The starting design is an antibody Fv that has no well-defined position on its target, the small subunit of bacterial exodeoxyribonuclease 7. All structures and binding effects here are predictions, and experiments could show otherwise.

Target sequence: MTEKTKRKEEPVGEPGSFEDAIERLETLVAGLESGEVPLEKSVKAFEEGQRLIAYCEKTLKAAEQALKQIAADADKALGNRDEPK

Starting design: VH: EVQLQQSGTVLARPGTSVKMSCKASGYNFTSSEMHWVKQRPGQGLEWIGSINTYTEVTNYKQKFKGKAKLTAVTSASTAYMEVNSLTNEDSAVYYCTRRRYSTGKSYWGQGTLVTVSA VL: DIQMTQTTSSLSASLGDRVTIGCRASQDVSGKLNWYQQKPDGAVRLLIYYASNLLSGVPSRFSGSGSGTHFSLTISNLEQEDIGTYFCHQFFRLPWTFGSGTKLEIK

The predicted pose of the binder on its target:
């Protein structure tokens, strides 16, 4: 029996890119500055902001690692070419 | 499939308020903001504001602050907009629309016609 | 605010024609631009998302191109059902802004 839990819903606030996450953060902050927000909803907004920041940090770290790997691969390729010559 | 079903046509008198609804289905209601857009007869589209349906944080275009009020009821998957102090300038079709963050795809309600007359 | 300009307000063309509708942003919108068709009854239909991606179910005679501040919607092999008004929409920053629309009529 597989109907006890239906997992059809999208995650809250899942961004598609680093730029989406930044846009989302800017929008969130702007709304908090200009809107009346009850304490409970401010906590939810803070939690969402923390998730977006974590996403940004993970994305930047992955990009940094990819750049380091590209540089390492380029160094290997150059070394290999130098050796046969 | 994503659907946004809006409430029906409203005939209102100047100085009153109208509250219209946008019922969402086919997606997680709390996964993105609901946006509202105004279109006066024969004219272009104008963004009013948005509400984050999870946090209920709102954003308004400056001219609509104090004029429009956005709310949401998560248990009913429904967003609402109330427009107060109605004048002839508020006669328009009002759309709700949702944009998915991951793709940028948008989904639109059918619109709610509001006519303000003395 | 980001201004979206569609200089052509109306366009008349024949069945089978190819037309191009332009949209210019007052600043770079990072490709965060959608194209819509609004039917005479008011229904709004997404055609192109993120400048160039054709929505599933929209005929392949529709295409979008451009980047930065200049964007185009091209409709090839016009059909009678293509009558309507076409809007560009930037979602890069709030407030969202829209082009003023291009009304397409078919002779």

Binder residues are marked VH or VL and numbered sequentially along each chain, not by an antibody scheme. Each trial is compared with the parent sequence, the best design up to that point.

## Trial 1: VH 28 and 101

What happens with aspartate in place of VH Asn28 and isoleucine in place of VH Tyr101, neither of which has an established contact?

The pair is computed to be unfavorable and is dropped. It adds a charge to CDR-H1 and removes a ring from CDR-H3, but the pose is too uncertain to explain the loss.

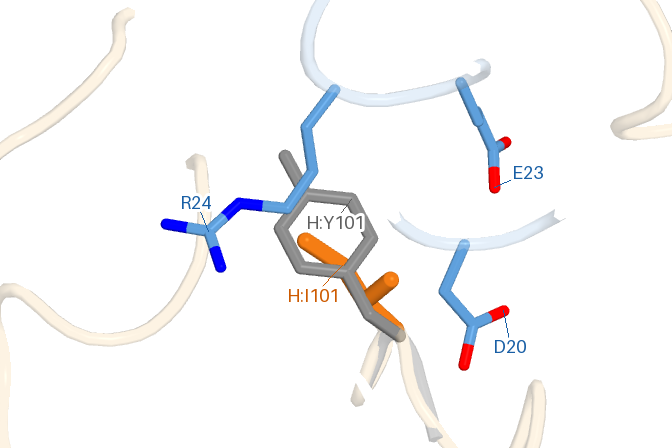
Isoleucine in place of VH Tyr101 near target Asp20, Glu23 and Arg24, with the parent overlaid on the new pose, the old side chain gray, the new one orange and target residues blue. Only one of the repeated predictions is pictured each time, with dashes for its possible hydrogen bonds; the discussion ignores those that don't recur across predictions.

## Trial 2: VH 33 and 56

How does the design fare with tyrosine in place of VH Glu33 and glutamine in place of VH Glu56?

Removing these negative charges is predicted to weaken binding, so the parent sequence stays. There are no reliable contacts to say why.

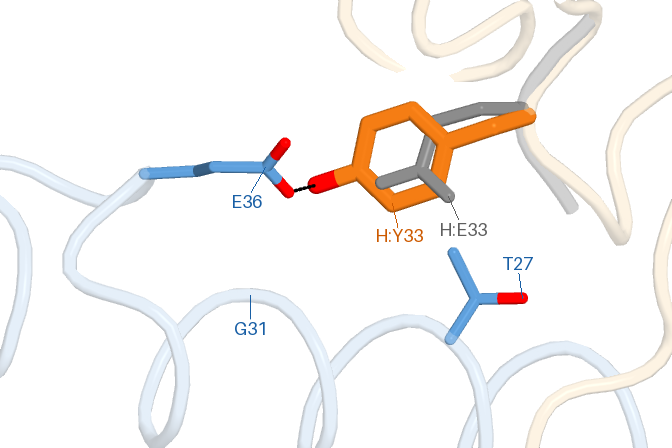
Tyrosine in place of VH Glu33, with the parent overlaid, near target Thr27, Gly31 and Glu36.

## Trial 3: VH 55 and 57

What comes of phenylalanine in place of VH Thr55 and isoleucine in place of VH Val57, both adding hydrophobic bulk to CDR-H2?

Predicted binding is essentially unchanged, and neither mutation is kept. The Fv still has no settled placement.

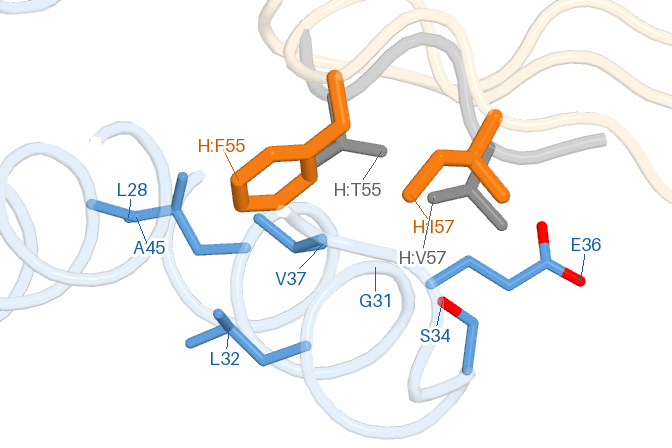
Phenylalanine in place of VH Thr55 and isoleucine in place of VH Val57, with the parent overlaid, near target Leu28, Gly31, Val37 and Ala45.

## Trial 4: VH 28 and 59

What if aspartate in place of VH Asn28 is paired with serine in place of VH Asn59?

The result is a predicted loss, and the starting design stands. With the pose unresolved, the cause remains open.

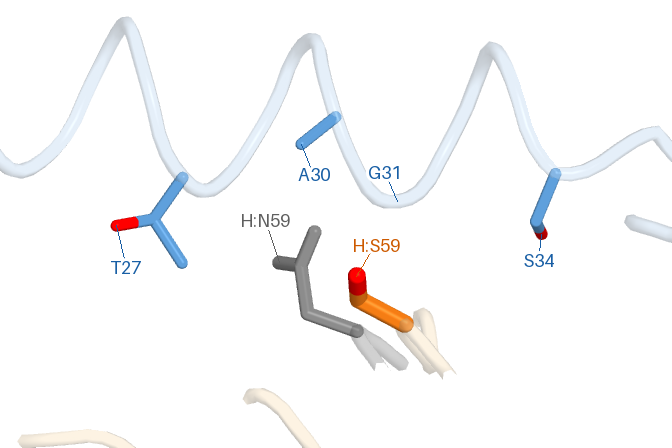
Serine in place of VH Asn59 beside target Thr27, Ala30, Gly31 and Ser34.

## Trial 5: VH 57 and 101

What is the effect of tyrosine in place of VH Val57 and glutamate in place of VH Tyr101?

These mutations are expected to reduce affinity and are discarded. One loop gains a ring while another trades a ring for a charge, but no dependable contacts link either to the result.

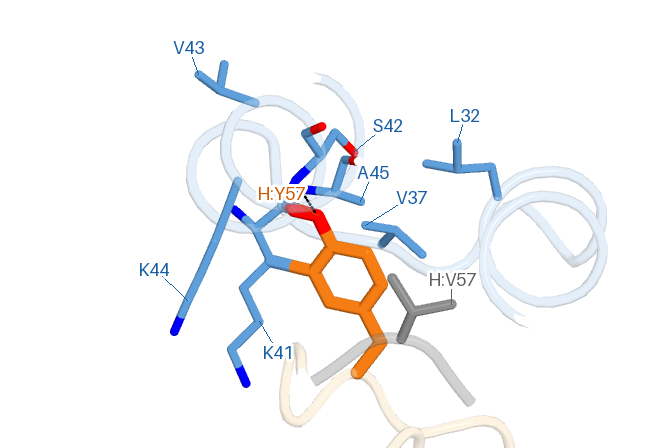
Tyrosine in place of VH Val57 near target Leu32, Val37, Lys41 and Lys44.

## Trial 6: VH 55 and 103

How does the design respond to valine in place of VH Thr55 and tyrosine in place of VH Thr103, two positions without known partners?

The modelled interface improves, and both mutations enter the parent sequence. The Fv now takes a defined pose, with VH Val55 resting against the target's helical Lys44, Ala45 and Glu48. Valine swaps threonine's hydroxyl for a methyl, which plausibly suits the alanine and the carbon stems of its charged neighbors. VH Tyr103 has no lasting contact, although its contribution cannot be excluded.

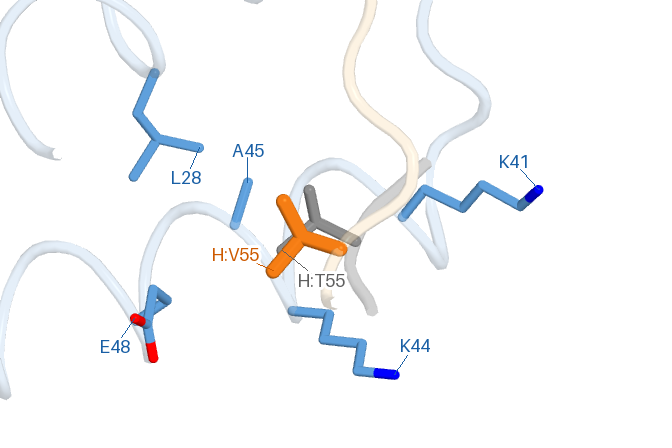
Valine in place of VH Thr55 beside target Lys44, Ala45 and Glu48.

## Trial 7: VH 33 and 102

What follows from tyrosine in place of VH Glu33, which hydrogen-bonds to target Thr27, and lysine in place of VH Ser102, which grazes target Asp20?

A large predicted loss follows, leaving the parent sequence as it is. The pose becomes uncertain again. Lysine might seem a match for aspartate, but both replacements are larger and may crowd the interface, and the bond to Thr27 may be sacrificed.

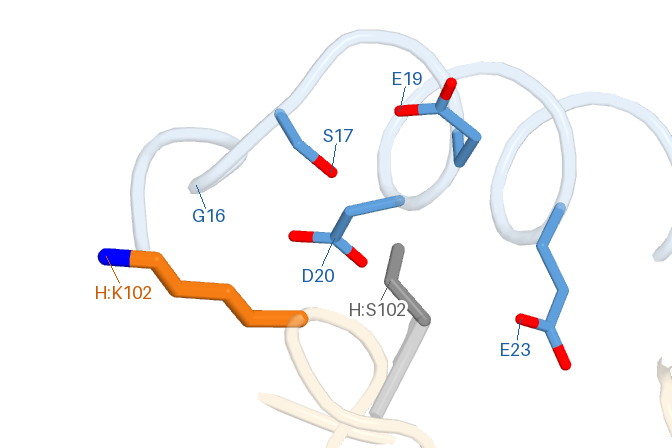
Lysine in place of VH Ser102 near target Glu19, Asp20 and Glu23.

## Trial 8: VH 54 and 57

What about histidine in place of VH Tyr54 and tyrosine in place of VH Val57? Tyr54 lies against target Val12, Lys44 and Glu48, its backbone hydrogen-bonding to Lys44, while Val57 meets target Leu28 and Gly31.

The modelled interface deteriorates, and the pair is dropped. No clear pose survives. Histidine may cover too little surface, or tyrosine may be too bulky where valine sits close to the helix.

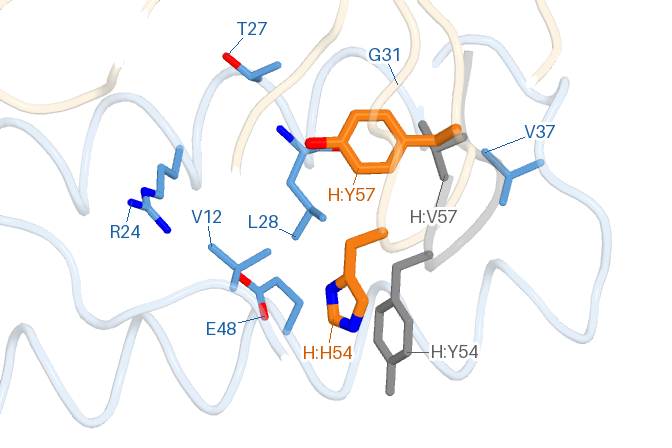
Histidine in place of VH Tyr54 and tyrosine in place of VH Val57 near target Val12, Leu28, Gly31 and Glu48.

## Trial 9: VH 55 and 59

What happens with tyrosine in place of VH Val55 and valine in place of VH Asn59? Val55 contacts target Lys44, Ala45 and Glu48, while Asn59 touches target Ala30 and hydrogen-bonds to the backbone of Thr27 and Gly31.

The combination is computed to be strongly unfavorable and is not kept. The Fv loses its defined position. Valine's side chain cannot make asparagine's hydrogen bonds, a likely cost, and tyrosine may overfill the space at position 55.

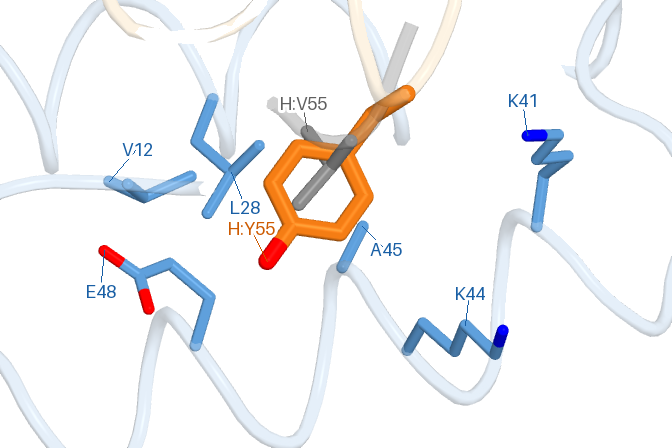
Tyrosine in place of VH Val55 near target Leu28, Lys44, Ala45 and Glu48.

## Trial 10: VH 56 and 99

How does the interface take arginine in place of VH Glu56 and histidine in place of VH Arg99? The existing residues form salt bridges with target Lys41 and Glu23, respectively.

The change is predicted to weaken binding, so the parent sequence holds. The new pose is unreliable, but charge offers a likely reason: arginine would repel Lys41, and the shorter, mostly neutral histidine would pair poorly with Glu23.

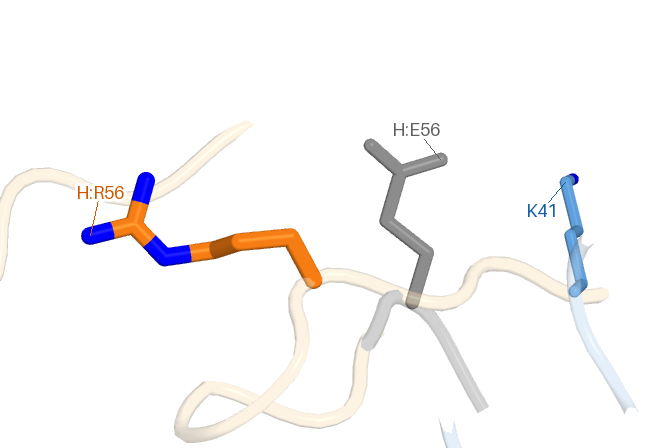
Arginine in place of VH Glu56 beside target Lys41.

## Trial 11: VH 100 and 101

What results from glycine in place of VH Arg100, which forms a salt bridge with target Glu10, and glutamine in place of VH Tyr101, which leans on target Asp20 and Arg24?

Together they are expected to enhance affinity, and both are carried forward. The pose shifts, and although Gly100 has no stable partner, Gln101 hydrogen-bonds to the backbone of target Glu14 and touches Gly16. VH Thr30 bonds to the backbone of target Gly13, VH Ser31 settles against that glycine, and VH Glu33 meets target Arg24. VH Asn28 loses a bond to the backbone of target Glu10, and VH Glu56 loses its packing against target Lys41. Glycine's flexibility and glutamine's amide may together let the binder follow the target's loop more closely.

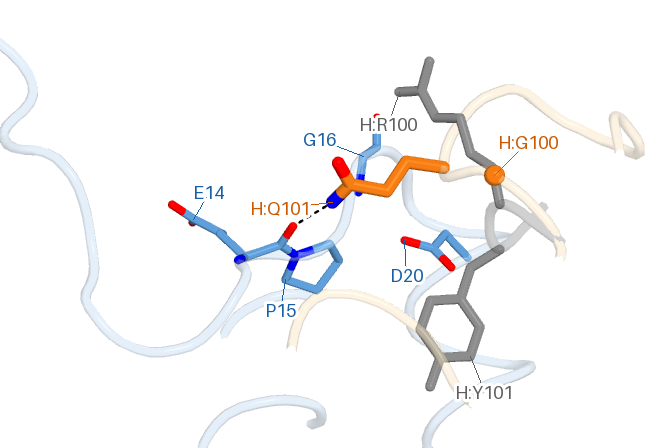
Glycine in place of VH Arg100 and glutamine in place of VH Tyr101, with the parent overlaid, near target Glu14, Pro15, Gly16 and Asp20.

## Trial 12: VH 59 and VL 91

What is the effect of proline in place of VH Asn59, still bonded to the backbone of target Thr27 and Gly31, and serine in place of VL Phe91, which brushes target Glu23?

This is a predicted loss, and neither is retained. Pro59 touches target Ala30 and Gly31 without hydrogen bonds, while Ser91 only skims Glu23. As the pose moves, VH Glu33, Gln101 and Tyr103 gain contacts, but VH Thr30 and Ser31 lose their hold around target Val12 and Gly13. The missing amide and that loosened grip probably outweigh the additions.

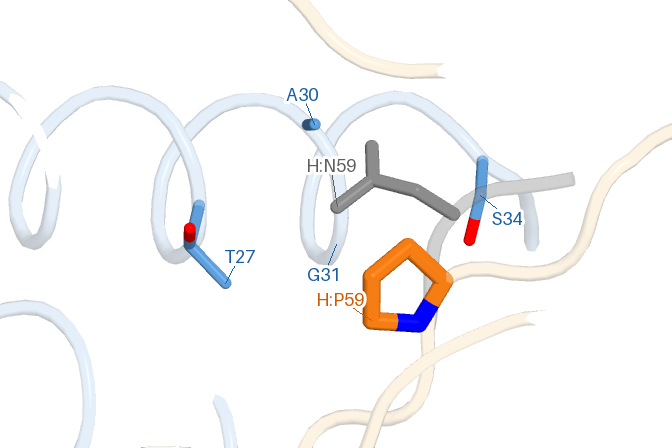
Proline in place of VH Asn59 beside target Thr27, Ala30 and Gly31.

## Trial 13: VH 32 and VL 96

What comes of alanine in place of VH Ser32 and phenylalanine in place of VL Trp96, when neither existing residue consistently touches the target?

The modelled interface improves greatly, and both join the parent sequence. Ala32 only just reaches target Arg24, as Phe96 does target Glu23. Elsewhere, VH Thr30 trades contact with target Val12 for a bond to the backbone of Pro11, and VH Gln101 moves its packing from target Gly16 to Pro15. VH Glu33 gains packing against target Thr27, while VH Arg99 loses it against target Glu23. These contacts do not explain so large a gain, though smaller supporting residues may help the loops settle.

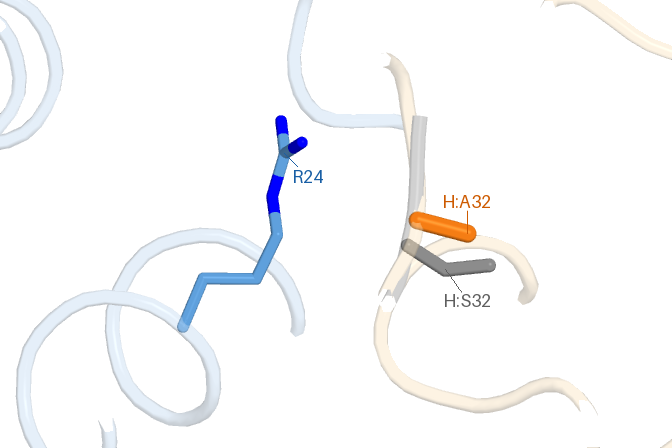
Alanine in place of VH Ser32 beside target Arg24.

## Trial 14: VH 101 and 103

How does the design fare with tyrosine in place of VH Gln101 and serine in place of VH Tyr103? Gln101 touches target Pro15 and bonds to the backbone of Glu14 and Gly16. Tyr103 now rests on target Glu19, its own backbone bonding to Asp20.

The pair is predicted to weaken binding sharply and is discarded. Tyr101 lies against target Asp20, Glu23 and Arg24 instead of the loop, and Ser103 has no steady partner. VH Ser31 and Glu33 also lose packing. Giving up both the loop hydrogen bonds and the ring over Glu19 is the likely cost.

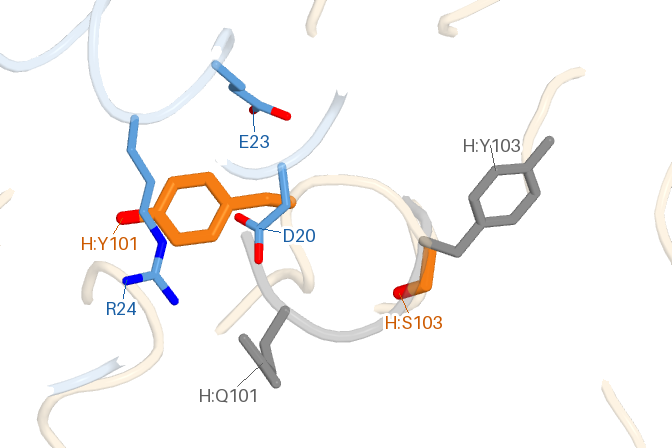
Tyrosine in place of VH Gln101 and serine in place of VH Tyr103, with the parent overlaid, near target Asp20, Glu23 and Arg24.

## Trial 15: VH 59 and 103

What about glutamate in place of VH Asn59, which bonds to the backbone of target Thr27 and Gly31, and arginine in place of VH Tyr103, which contacts target Glu19 and Asp20?

They are expected to reduce affinity substantially, so the parent sequence stays. Glu59 still touches target Ala30 and bonds to Gly31, but not Thr27. Arg103 keeps its backbone bond to Asp20 but leaves Glu19 for target Ser17 and the backbone of Gly16, while VH Gln101 loses target Pro15 and Gly16. Arginine may compete with glutamine for the loop, and glutamate probably suffers from lacking asparagine's hydrogen-bond donor.

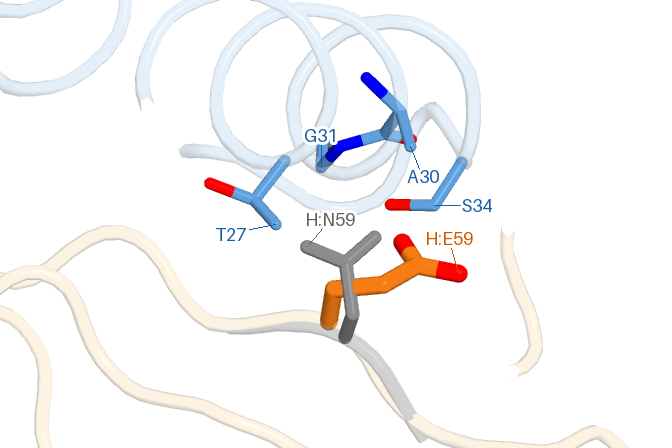
Glutamate in place of VH Asn59 beside target Thr27, Ala30 and Gly31.

## What the predictions favor

The best design comes from trial 13 and carries VH Ala32, Val55, Gly100, Gln101 and Tyr103, plus VL Phe96. It is a large predicted gain over the start, with an interface modelled at moderate confidence.

Final design: VH: EVQLQQSGTVLARPGTSVKMSCKASGYNFTSAEMHWVKQRPGQGLEWIGSINTYVEVTNYKQKFKGKAKLTAVTSASTAYMEVNSLTNEDSAVYYCTRRGQSYGKSYWGQGTLVTVSA VL: DIQMTQTTSSLSASLGDRVTIGCRASQDVSGKLNWYQQKPDGAVRLLIYYASNLLSGVPSRFSGSGSGTHFSLTISNLEQEDIGTYFCHQFFRLPFTFGSGTKLEIK

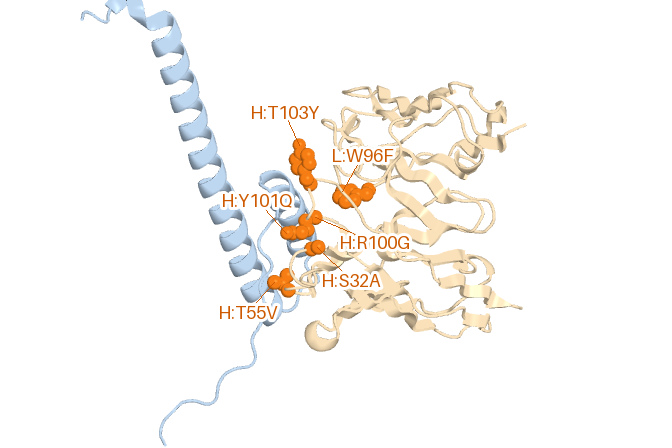
The whole final complex, with the target pale blue, the binder pale orange and side chains that differ from the start as orange spheres.

The predictions favor an interface carried mainly by VH, with VL Tyr50 and Leu94 adding contacts at target Glu19 and Thr27. Against the target's helices, they favor an aromatic ring at VH 54, compact hydrophobic side chains at VH 55 and 57, and asparagine at VH 59 to bond with the backbone. VH Glu56 and Arg99 complement the charges of target Lys41 and Glu23, and VH Glu33 hydrogen-bonds to target Thr27.

Along the target loop from Pro11 to Gly16, the favored side chains are neutral hydrogen-bonders, VH Thr30 and Gln101, with the ring of VH Tyr103 nearby on target Glu19. Smaller residues at VH 32, VH 100 and VL 96 accompany predicted gains despite little direct contact.

The predictions argue against tyrosine at VH 33, 55, 57 or 101, against replacing VH Asn59 or Tyr103, and against disrupting the salt bridges at VH 56 and 99. Because every mutation is tested with a partner, each of these single-position preferences remains an inference.